Target, a toxin from Termititenax aidoneus (the chain shown may be one domain of it): MPDDELLKSIGQKIRVLRQAQKLSLEELAFSANISTSYLLQIEQGKRNPTIKTIYGIALILDIKPAELLPEASRAYNGTYLEHLSQLLANPTSRNKATILKILKQIAKSVKN
Starting binder, an 80-residue minibinder: SMLRFIRQVLLFIKEEFTPDDSEEIEEAIESLKEIVENYPNKDEIIEFFERYKEEAKKNKGNKKELEKLLKEYEKRFLGQ

Modelled complex:
Amino acid sequence: MPDDELLKSIGQKIRVLRQAQKLSLEELAFSANISTSYLLQIEQGKRNPTIKTIYGIALILDIKPAELLPEASRAYNGTYLEHLSQLLANPTSRNKATILKILKQIAKSVKN
Amino acid sequence: SMLRFIRQVLLFIKEEFTPDDSEEIEEAIESLKEIVENYPNKDEIIEFFERYKEEAKKNKGNKKELEKLLKEYEKRFLGQ
């Protein structure tokens, strides 16, 4: 179970982005309306932040909350193609919009 | 392979979309064009996609002609 890895990943991303914006630990904690001790524990991977805390920190850092979360990189490309292949094998009319969305994601990832 | 994956998308368009889905057909084909943009034979593939798109948009939903085009795709791009 990767609980420690998840929390360390989130905390490291917060610390890196905070430092990139030249914010002290105290400044980010004050702006996000949390204690400095709580933010320190989050950055160290010792505390599981609430969803509200994630959104508040992301707002202060001017990023999307999803950018604070680890990517599922091992499943990223294979999962999209495999998922779409399974949907295409069993097409229904209700799947049209989902298939178009996933196809656009594949197109964007190939163009990078 | 990506060209084999693209055949599955073309088959889905034939089986599930109607001429009333004209905007969705356009959107799907544009995504396919982006996928092959860096291929050495992209112009040949894109020309095929335009022919497939226009046939899929015809009012009578001519599945026989789309099936012929899919067989052409297999021969030209998948090596028969």

The site on the target was formed mainly by helical residues, with Leu81, Leu84, Leu88, Ile99, Leu100, Leu103, Ile106 and Ala107 supplying a largely nonpolar surface. Lys96 and Lys104 added positive charge within it. Two loop stretches bordered this surface, one at Pro91 and Thr92 and the other running from Val110 to Asn112. The starting binder met the site with two helices and the loops that followed them. On its first helix, Met2, Phe5, Val9 and Phe12 covered target leucines and their neighbors, while Glu16 lay against Pro91 and Thr92 and made a hydrogen bond from its own backbone to Lys96. In the loop after that helix, Phe17 packed on Lys96 and Asp21 formed a salt bridge with it. On the second helix, Glu24 lay against Leu100, Glu27 paired with Lys104, Ser31 and Leu32 met Leu103, Glu34 lay along Lys111, and Ile35 sat on Ile106 and Ala107. The structures and binding outcomes reported here were all calculated, the latter from predicted interface scores, and none has been measured.

Introduced into the binder, p.Phe12Leu/p.Glu34Ala gave a predicted affinity that was conserved, and the starting design remained the running best. Phe12, on the first helix, had packed on target residues Leu88, Pro91, Lys96 and Ile99. Leu12 kept Leu88 and Ile99, gave up Pro91 and Lys96, and reached Arg94. Glu34, on the second helix, had packed on Lys111, whereas Ala34 made only faint contact with Ala107, Val110 and Lys111. Elsewhere, binder Phe5 exchanged Leu103 for Leu88, Asp21 added packing on Lys96, Leu32 lost Leu103, and the backbone hydrogen bond from Glu16 disappeared. Leucine is smaller than phenylalanine but still nonpolar, which may be why part of the contact survived.

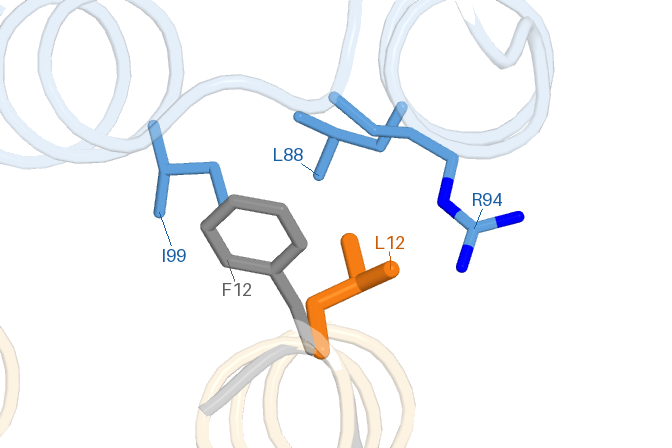
Close-up of p.Phe12Leu, with the old side chain in gray, the new one in orange and target residues Leu88, Arg94 and Ile99 in blue. In every panel, a dashed line is a polar contact in that particular model; only those that persist from model to model count as bonds in the text.

p.Glu16Lys/p.Glu27Ala in the binder, when compared with the running best, produced equivalent predicted binding, and neither mutation was carried forward. Glu16, at the end of the first helix, had packed on target Pro91 and Thr92. Lys16 kept Pro91 and the backbone hydrogen bond to Lys96 but lost Thr92. On the second helix, Glu27 had packed on Lys104 and formed a salt bridge with it, and Ala27 had no steady target contact. Phe5 gained packing on Leu88. Alanine carries no charge to pair with Lys104, so a loss might have been expected, and the contacts do not show what offset it.

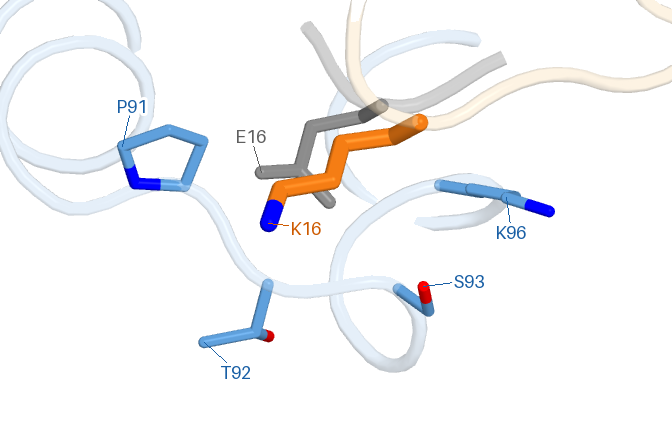
Close-up of p.Glu16Lys, with target residues Pro91, Thr92, Ser93 and Lys96.

Introduced into the running best, p.Glu27Ala/p.Ile35Tyr produced a predicted loss in binding to the target, so the starting design was retained. Glu27 had again supplied the salt bridge to Lys104, and Ile35, farther along the same helix, had packed on target Ile106 and Ala107. The model did not place the altered binder reliably, so no new contacts could be read. p.Glu27Ala had already appeared in a pair that left predicted binding unchanged, which draws suspicion toward position 35 without proving it. Tyrosine is larger and more polar than isoleucine, and may have suited this nonpolar spot poorly.

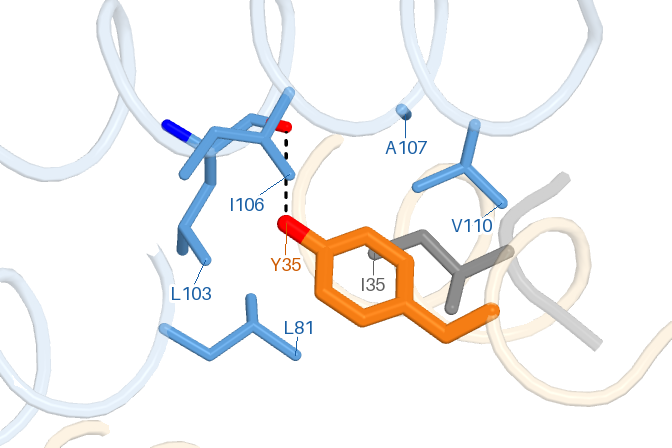
Close-up of p.Ile35Tyr, with target residues Leu81, Leu103, Ile106, Ala107 and Val110.

Predicted affinity annotation (p.Glu16Phe): improvement over the running best. The mutation was carried forward. Glu16 had packed on target Pro91 and Thr92. Phe16 kept both, added Ser93, and preserved the hydrogen bond from the binder backbone to Lys96. The only listed loss was the contact between binder Phe5 and Leu103. As a single mutation, this one could be credited directly. The likely reason is that a broad, nonpolar ring covers the proline and its neighbors better than a charged carboxylate does.

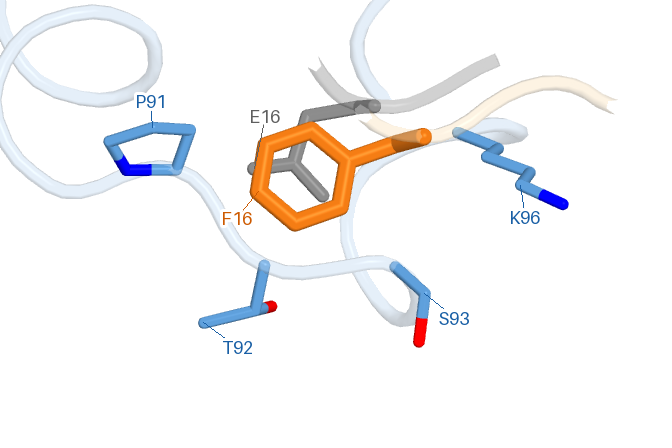
Close-up of p.Glu16Phe, with target residues Pro91, Thr92, Ser93 and Lys96.

Introduced into the binder, p.Glu37Gln gave a predicted affinity that was conserved, and the Phe16 design stayed the running best. Position 37 lies in the loop after the second helix. Glu37 had no steady contact with the target, and neither did Gln37. The mutation removed a negative charge while keeping a side chain of similar size. With nothing on the target held before or after, the unchanged prediction is unsurprising.

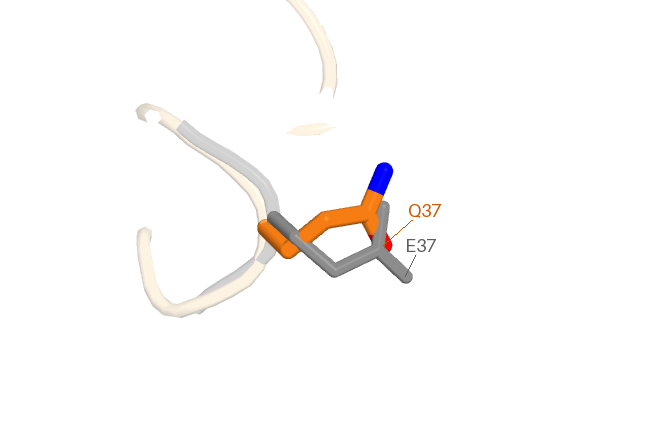
Close-up of p.Glu37Gln, where no target residue lies close enough to be drawn.

p.Phe16Asp/p.Glu34Lys in the binder, when compared with the running best, produced equivalent predicted binding, and the pair was not kept. Phe16 had packed on target Pro91, Thr92 and Ser93. Asp16 gave up that packing for a salt bridge with Arg94, while the backbone hydrogen bond to Lys96 remained. Glu34 had packed on Ala107 and Lys111, and Lys34 retained only Ala107. Among the neighbors, Phe5 gained Leu103 and Ile106, and Phe12 exchanged Pro91 for Arg94. The attraction between opposite charges at Asp16 and Arg94 may have offset the lost ring packing, although a contribution from Lys34 could not be separated.

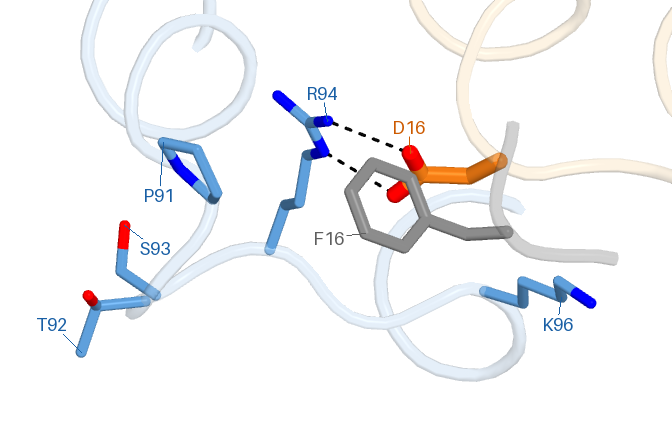
Close-up of p.Phe16Asp, with target residues Pro91, Thr92, Ser93, Arg94 and Lys96.

Introduced into the running best, p.Phe17Trp/p.Ile35Val produced a predicted loss in binding to the target, and the running best was unchanged. Phe17, in the loop after the first helix, had packed on target Lys96, and Ile35 had packed on Ile106 and Ala107. The altered complex was not modelled with confidence, so the fate of these contacts is unknown. Tryptophan is larger than phenylalanine and valine is smaller than isoleucine, so either change could have disturbed the fit. The pair does not reveal which mattered.

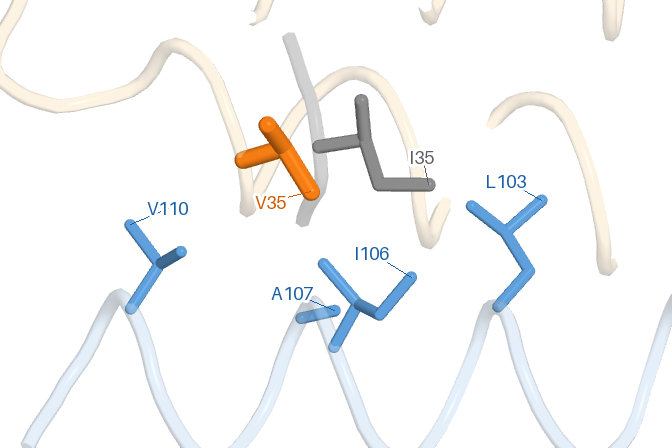
Close-up of p.Ile35Val, with target residues Leu103, Ile106, Ala107 and Val110.

Predicted affinity annotation (p.Phe16Gln): decline from the running best. Phe16 was therefore retained. Gln16 still packed on target Pro91 and Thr92, and its side chain exchanged packing on Ser93 for a hydrogen bond to that residue's backbone. The hydrogen bond from the binder backbone to Lys96 was also intact. The contact pattern was thus largely preserved, yet the prediction fell. A polar amide probably covers the proline less well than an aromatic ring, and the added hydrogen bond did not make up the difference.

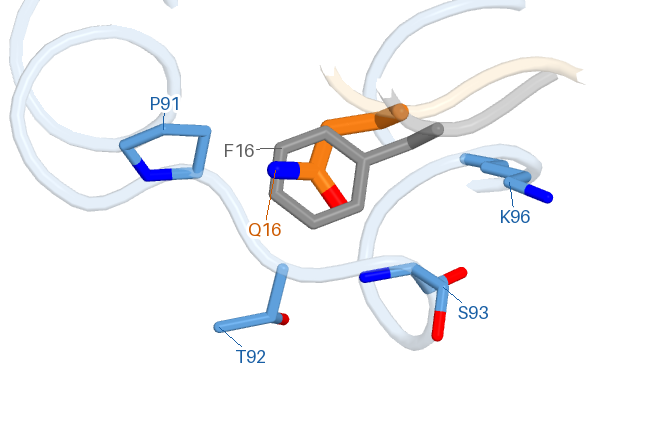
Close-up of p.Phe16Gln, with target residues Pro91, Thr92, Ser93 and Lys96.

Introduced into the binder, p.Ser31Val gave a predicted affinity that was severely compromised, and the mutation was dropped. Ser31, in the middle of the second helix, had packed on target Leu103. With valine there, the model no longer gave a trustworthy placement of the side chain against the target. Valine is nonpolar, as is Leu103, so polarity alone would not have forewarned of so large a loss. Its greater bulk may have been the difficulty at a position where a small serine had fitted.

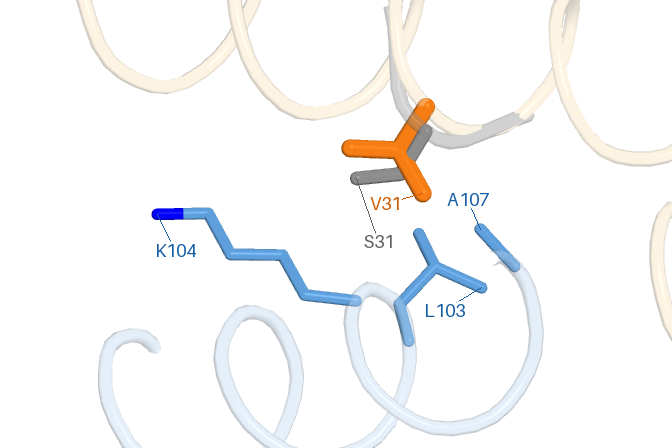
Close-up of p.Ser31Val, with target residues Leu103, Lys104 and Ala107.

p.Glu34Lys/p.Glu37Gln in the binder, when compared with the running best, produced tighter predicted binding, and both mutations were carried forward. Glu34 had packed on target Ala107 and Lys111, and Lys34 kept only Ala107. Gln37 made slight contact with Lys111, where Glu37 had made none that was steady. p.Glu37Gln alone had left the prediction unchanged in this same background, so the gain depended on Lys34, either by itself or together with Gln37. The contacts do not explain it, since packing at position 34 shrank.

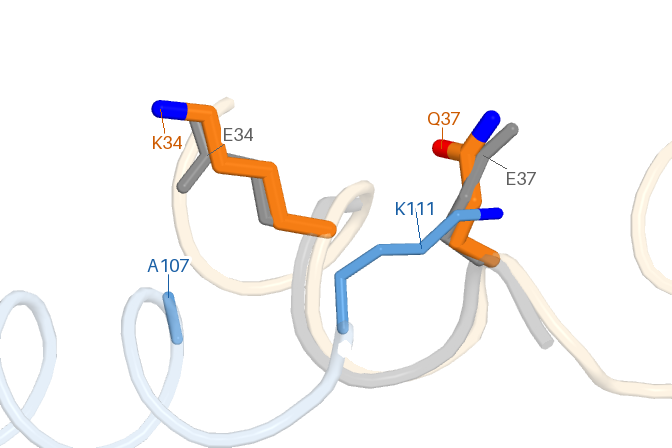
Close-up of p.Glu34Lys/p.Glu37Gln, with target residues Ala107 and Lys111.

Introduced into the running best, p.Phe16Leu produced a predicted loss in binding to the target, and Phe16 was kept. Leu16 still packed on target Pro91 and Thr92 but lost Ser93, and the backbone hydrogen bond to Lys96 was gone. Binder Phe12 also lost its packing on Thr92 and Asn95. Leucine is nonpolar, like phenylalanine, but smaller and without a ring. The result suggests that nonpolar character alone was not enough here.

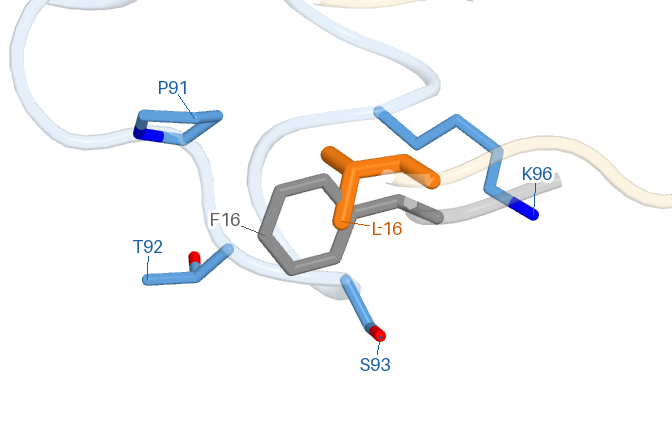
Close-up of p.Phe16Leu, with target residues Pro91, Thr92, Ser93 and Lys96.

Predicted affinity annotation (p.Ala28Leu/p.Asn38Trp): decline from the running best. Neither mutation was retained. Ala28, on the second helix, had only grazed target Leu100 and Leu103, and Leu28 packed firmly on both. Asn38, in the following loop, had lightly met Val110 and Lys111, while Trp38 packed on Asn112. Glu27 also gained Leu100, and Ile35 gained Leu103. The listed contacts grew, yet the prediction worsened. They offer no explanation, and the two mutations were not tested apart.

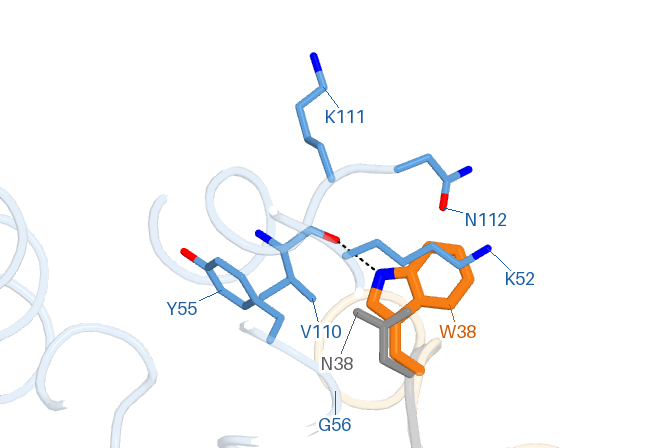
Close-up of p.Asn38Trp, with target residues Lys52, Tyr55, Gly56, Val110, Lys111 and Asn112.

Introduced into the binder, p.Phe16Met/p.Ser31Thr gave a predicted affinity that was severely compromised, and the running best stood. Phe16 had packed on target Pro91, Thr92 and Ser93, with its backbone bonded to Lys96, and Ser31 had packed on Leu103. Neither replacement was placed with confidence. Methionine lacks the aromatic ring, and threonine is bulkier than serine, so both changes are plausible contributors. Their shares cannot be divided.

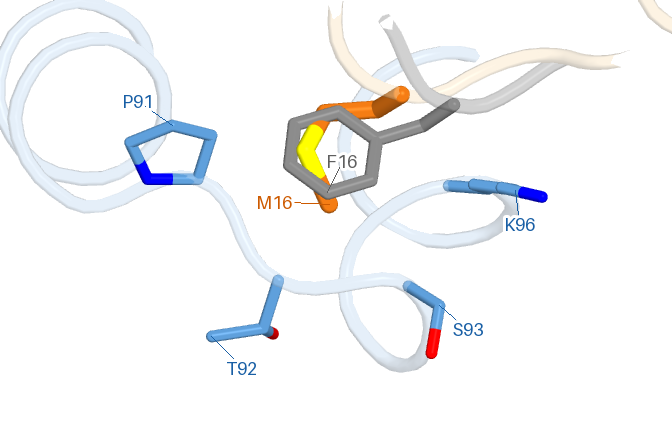
Close-up of p.Phe16Met, with target residues Pro91, Thr92, Ser93 and Lys96.

p.Phe12Tyr/p.Ile46Tyr in the binder, when compared with the running best, produced tighter predicted binding, and both mutations were carried forward. Phe12 had packed on target Leu88, Pro91, Thr92, Asn95, Lys96 and Ile99. Tyr12 kept all of these except Asn95, and its side chain added hydrogen bonds to the backbone of Thr92 and Lys96. Position 46, on the third helix, had no steady target contact before or after. The new polar contacts make Tyr12 the likelier source of the gain, because its hydroxyl can form hydrogen bonds that phenylalanine cannot. No candidate isolated it from Tyr46, however.

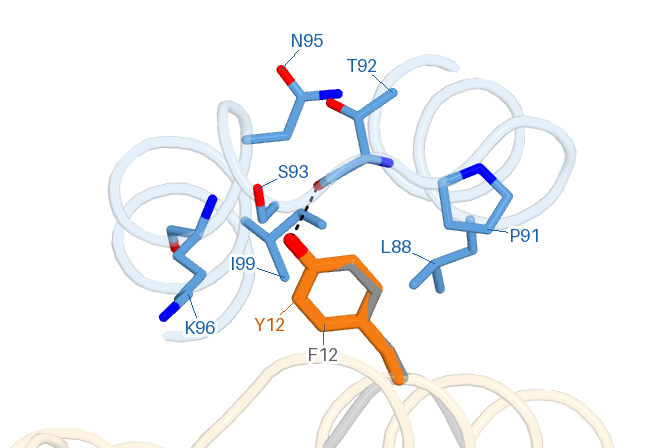
Close-up of p.Phe12Tyr, with target residues Leu88, Pro91, Thr92, Ser93, Asn95, Lys96 and Ile99.

Introduced into the running best, p.Phe5Leu produced a predicted gain in binding to the target, and it was carried forward. Phe5, near the start of the first helix, had packed on target Leu81, Leu84, Ser85 and Leu88. Leu5 kept only Leu84 and Ser85. Around it, Met2 took up Leu81, Val9 gained Leu103 and Tyr12 gained Asn95, while Leu32 lost Leu103. The smaller side chain, still nonpolar, may have left room for its neighbors to settle against the target.

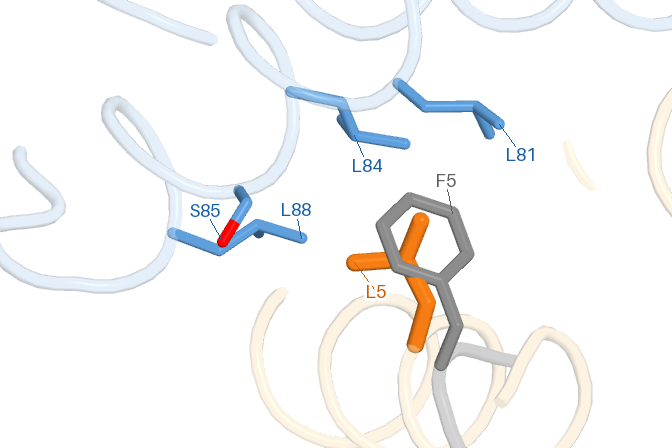
Close-up of p.Phe5Leu, with target residues Leu81, Leu84, Ser85 and Leu88.

Predicted affinity annotation (p.Tyr12Val): large decline from the running best. Tyr12 was retained. Val12 still packed on target Leu88 and Pro91 but lost Thr92, Asn95, Lys96 and Ile99, along with both side-chain hydrogen bonds. New packing of Leu5 and Val9 on Leu88, and of Phe16 on Lys96, did not compensate. Valine has neither the ring nor the hydroxyl of tyrosine, which fits the scale of the predicted loss.

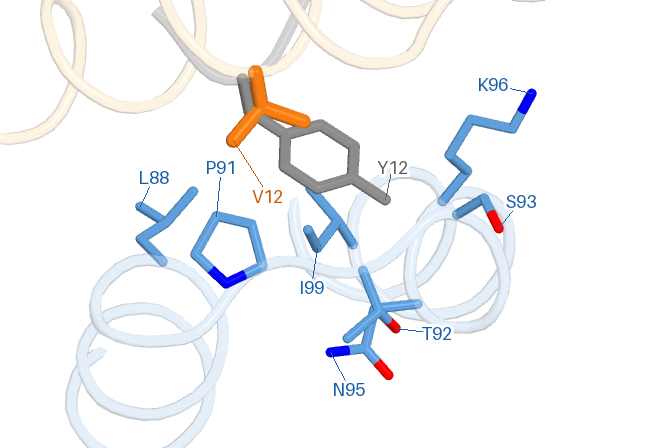
Close-up of p.Tyr12Val, with target residues Leu88, Pro91, Thr92, Ser93, Asn95, Lys96 and Ile99.

The best design overall was therefore the one completed by p.Phe5Leu. It also carried p.Phe12Tyr, p.Glu16Phe, p.Glu34Lys, p.Glu37Gln and p.Ile46Tyr, and its predicted binding was far better than that of the starting design.

Best binder: SMLRLIRQVLLYIKEFFTPDDSEEIEEAIESLKKIVQNYPNKDEIYEFFERYKEEAKKNKGNKKELEKLLKEYEKRFLGQ

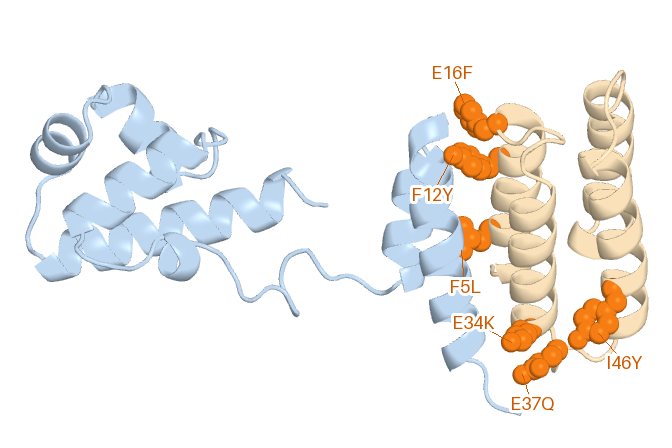
The whole complex, with the target in pale blue, the binder in pale orange and the side chains that differ from the starting design as orange spheres.

For this target, the predictions favored a first binder helix that lays nonpolar side chains along Leu81, Leu84 and Leu88 and ends in aromatic residues near Pro91 and Lys96. At position 5, leucine was preferred to phenylalanine. Position 12 favored a large aromatic side chain, probably tyrosine for its added hydrogen bonds. Valine there was strongly disfavored, although leucine had been tolerated alongside p.Glu34Ala in the starting design. At position 16, phenylalanine surpassed glutamate, while glutamine and leucine were both worse. Aspartate held level only in company with Lys34, and methionine failed in a pair that also altered Ser31.

On the second helix, the predictions favored keeping Ser31 small against Leu103, since valine brought a large loss and threonine was part of another. Ile35 was best left alone over Ile106 and Ala107, though both of its replacements were tested only in pairs. Lys34 with Gln37 was favored for reasons the contacts leave open. Glu27 offered Lys104 an opposite charge, but its removal in one pair carried no predicted cost, so its importance remains uncertain. The combined bulk of Leu28 and Trp38 was better avoided, a reminder that more contact did not always mean better predicted binding.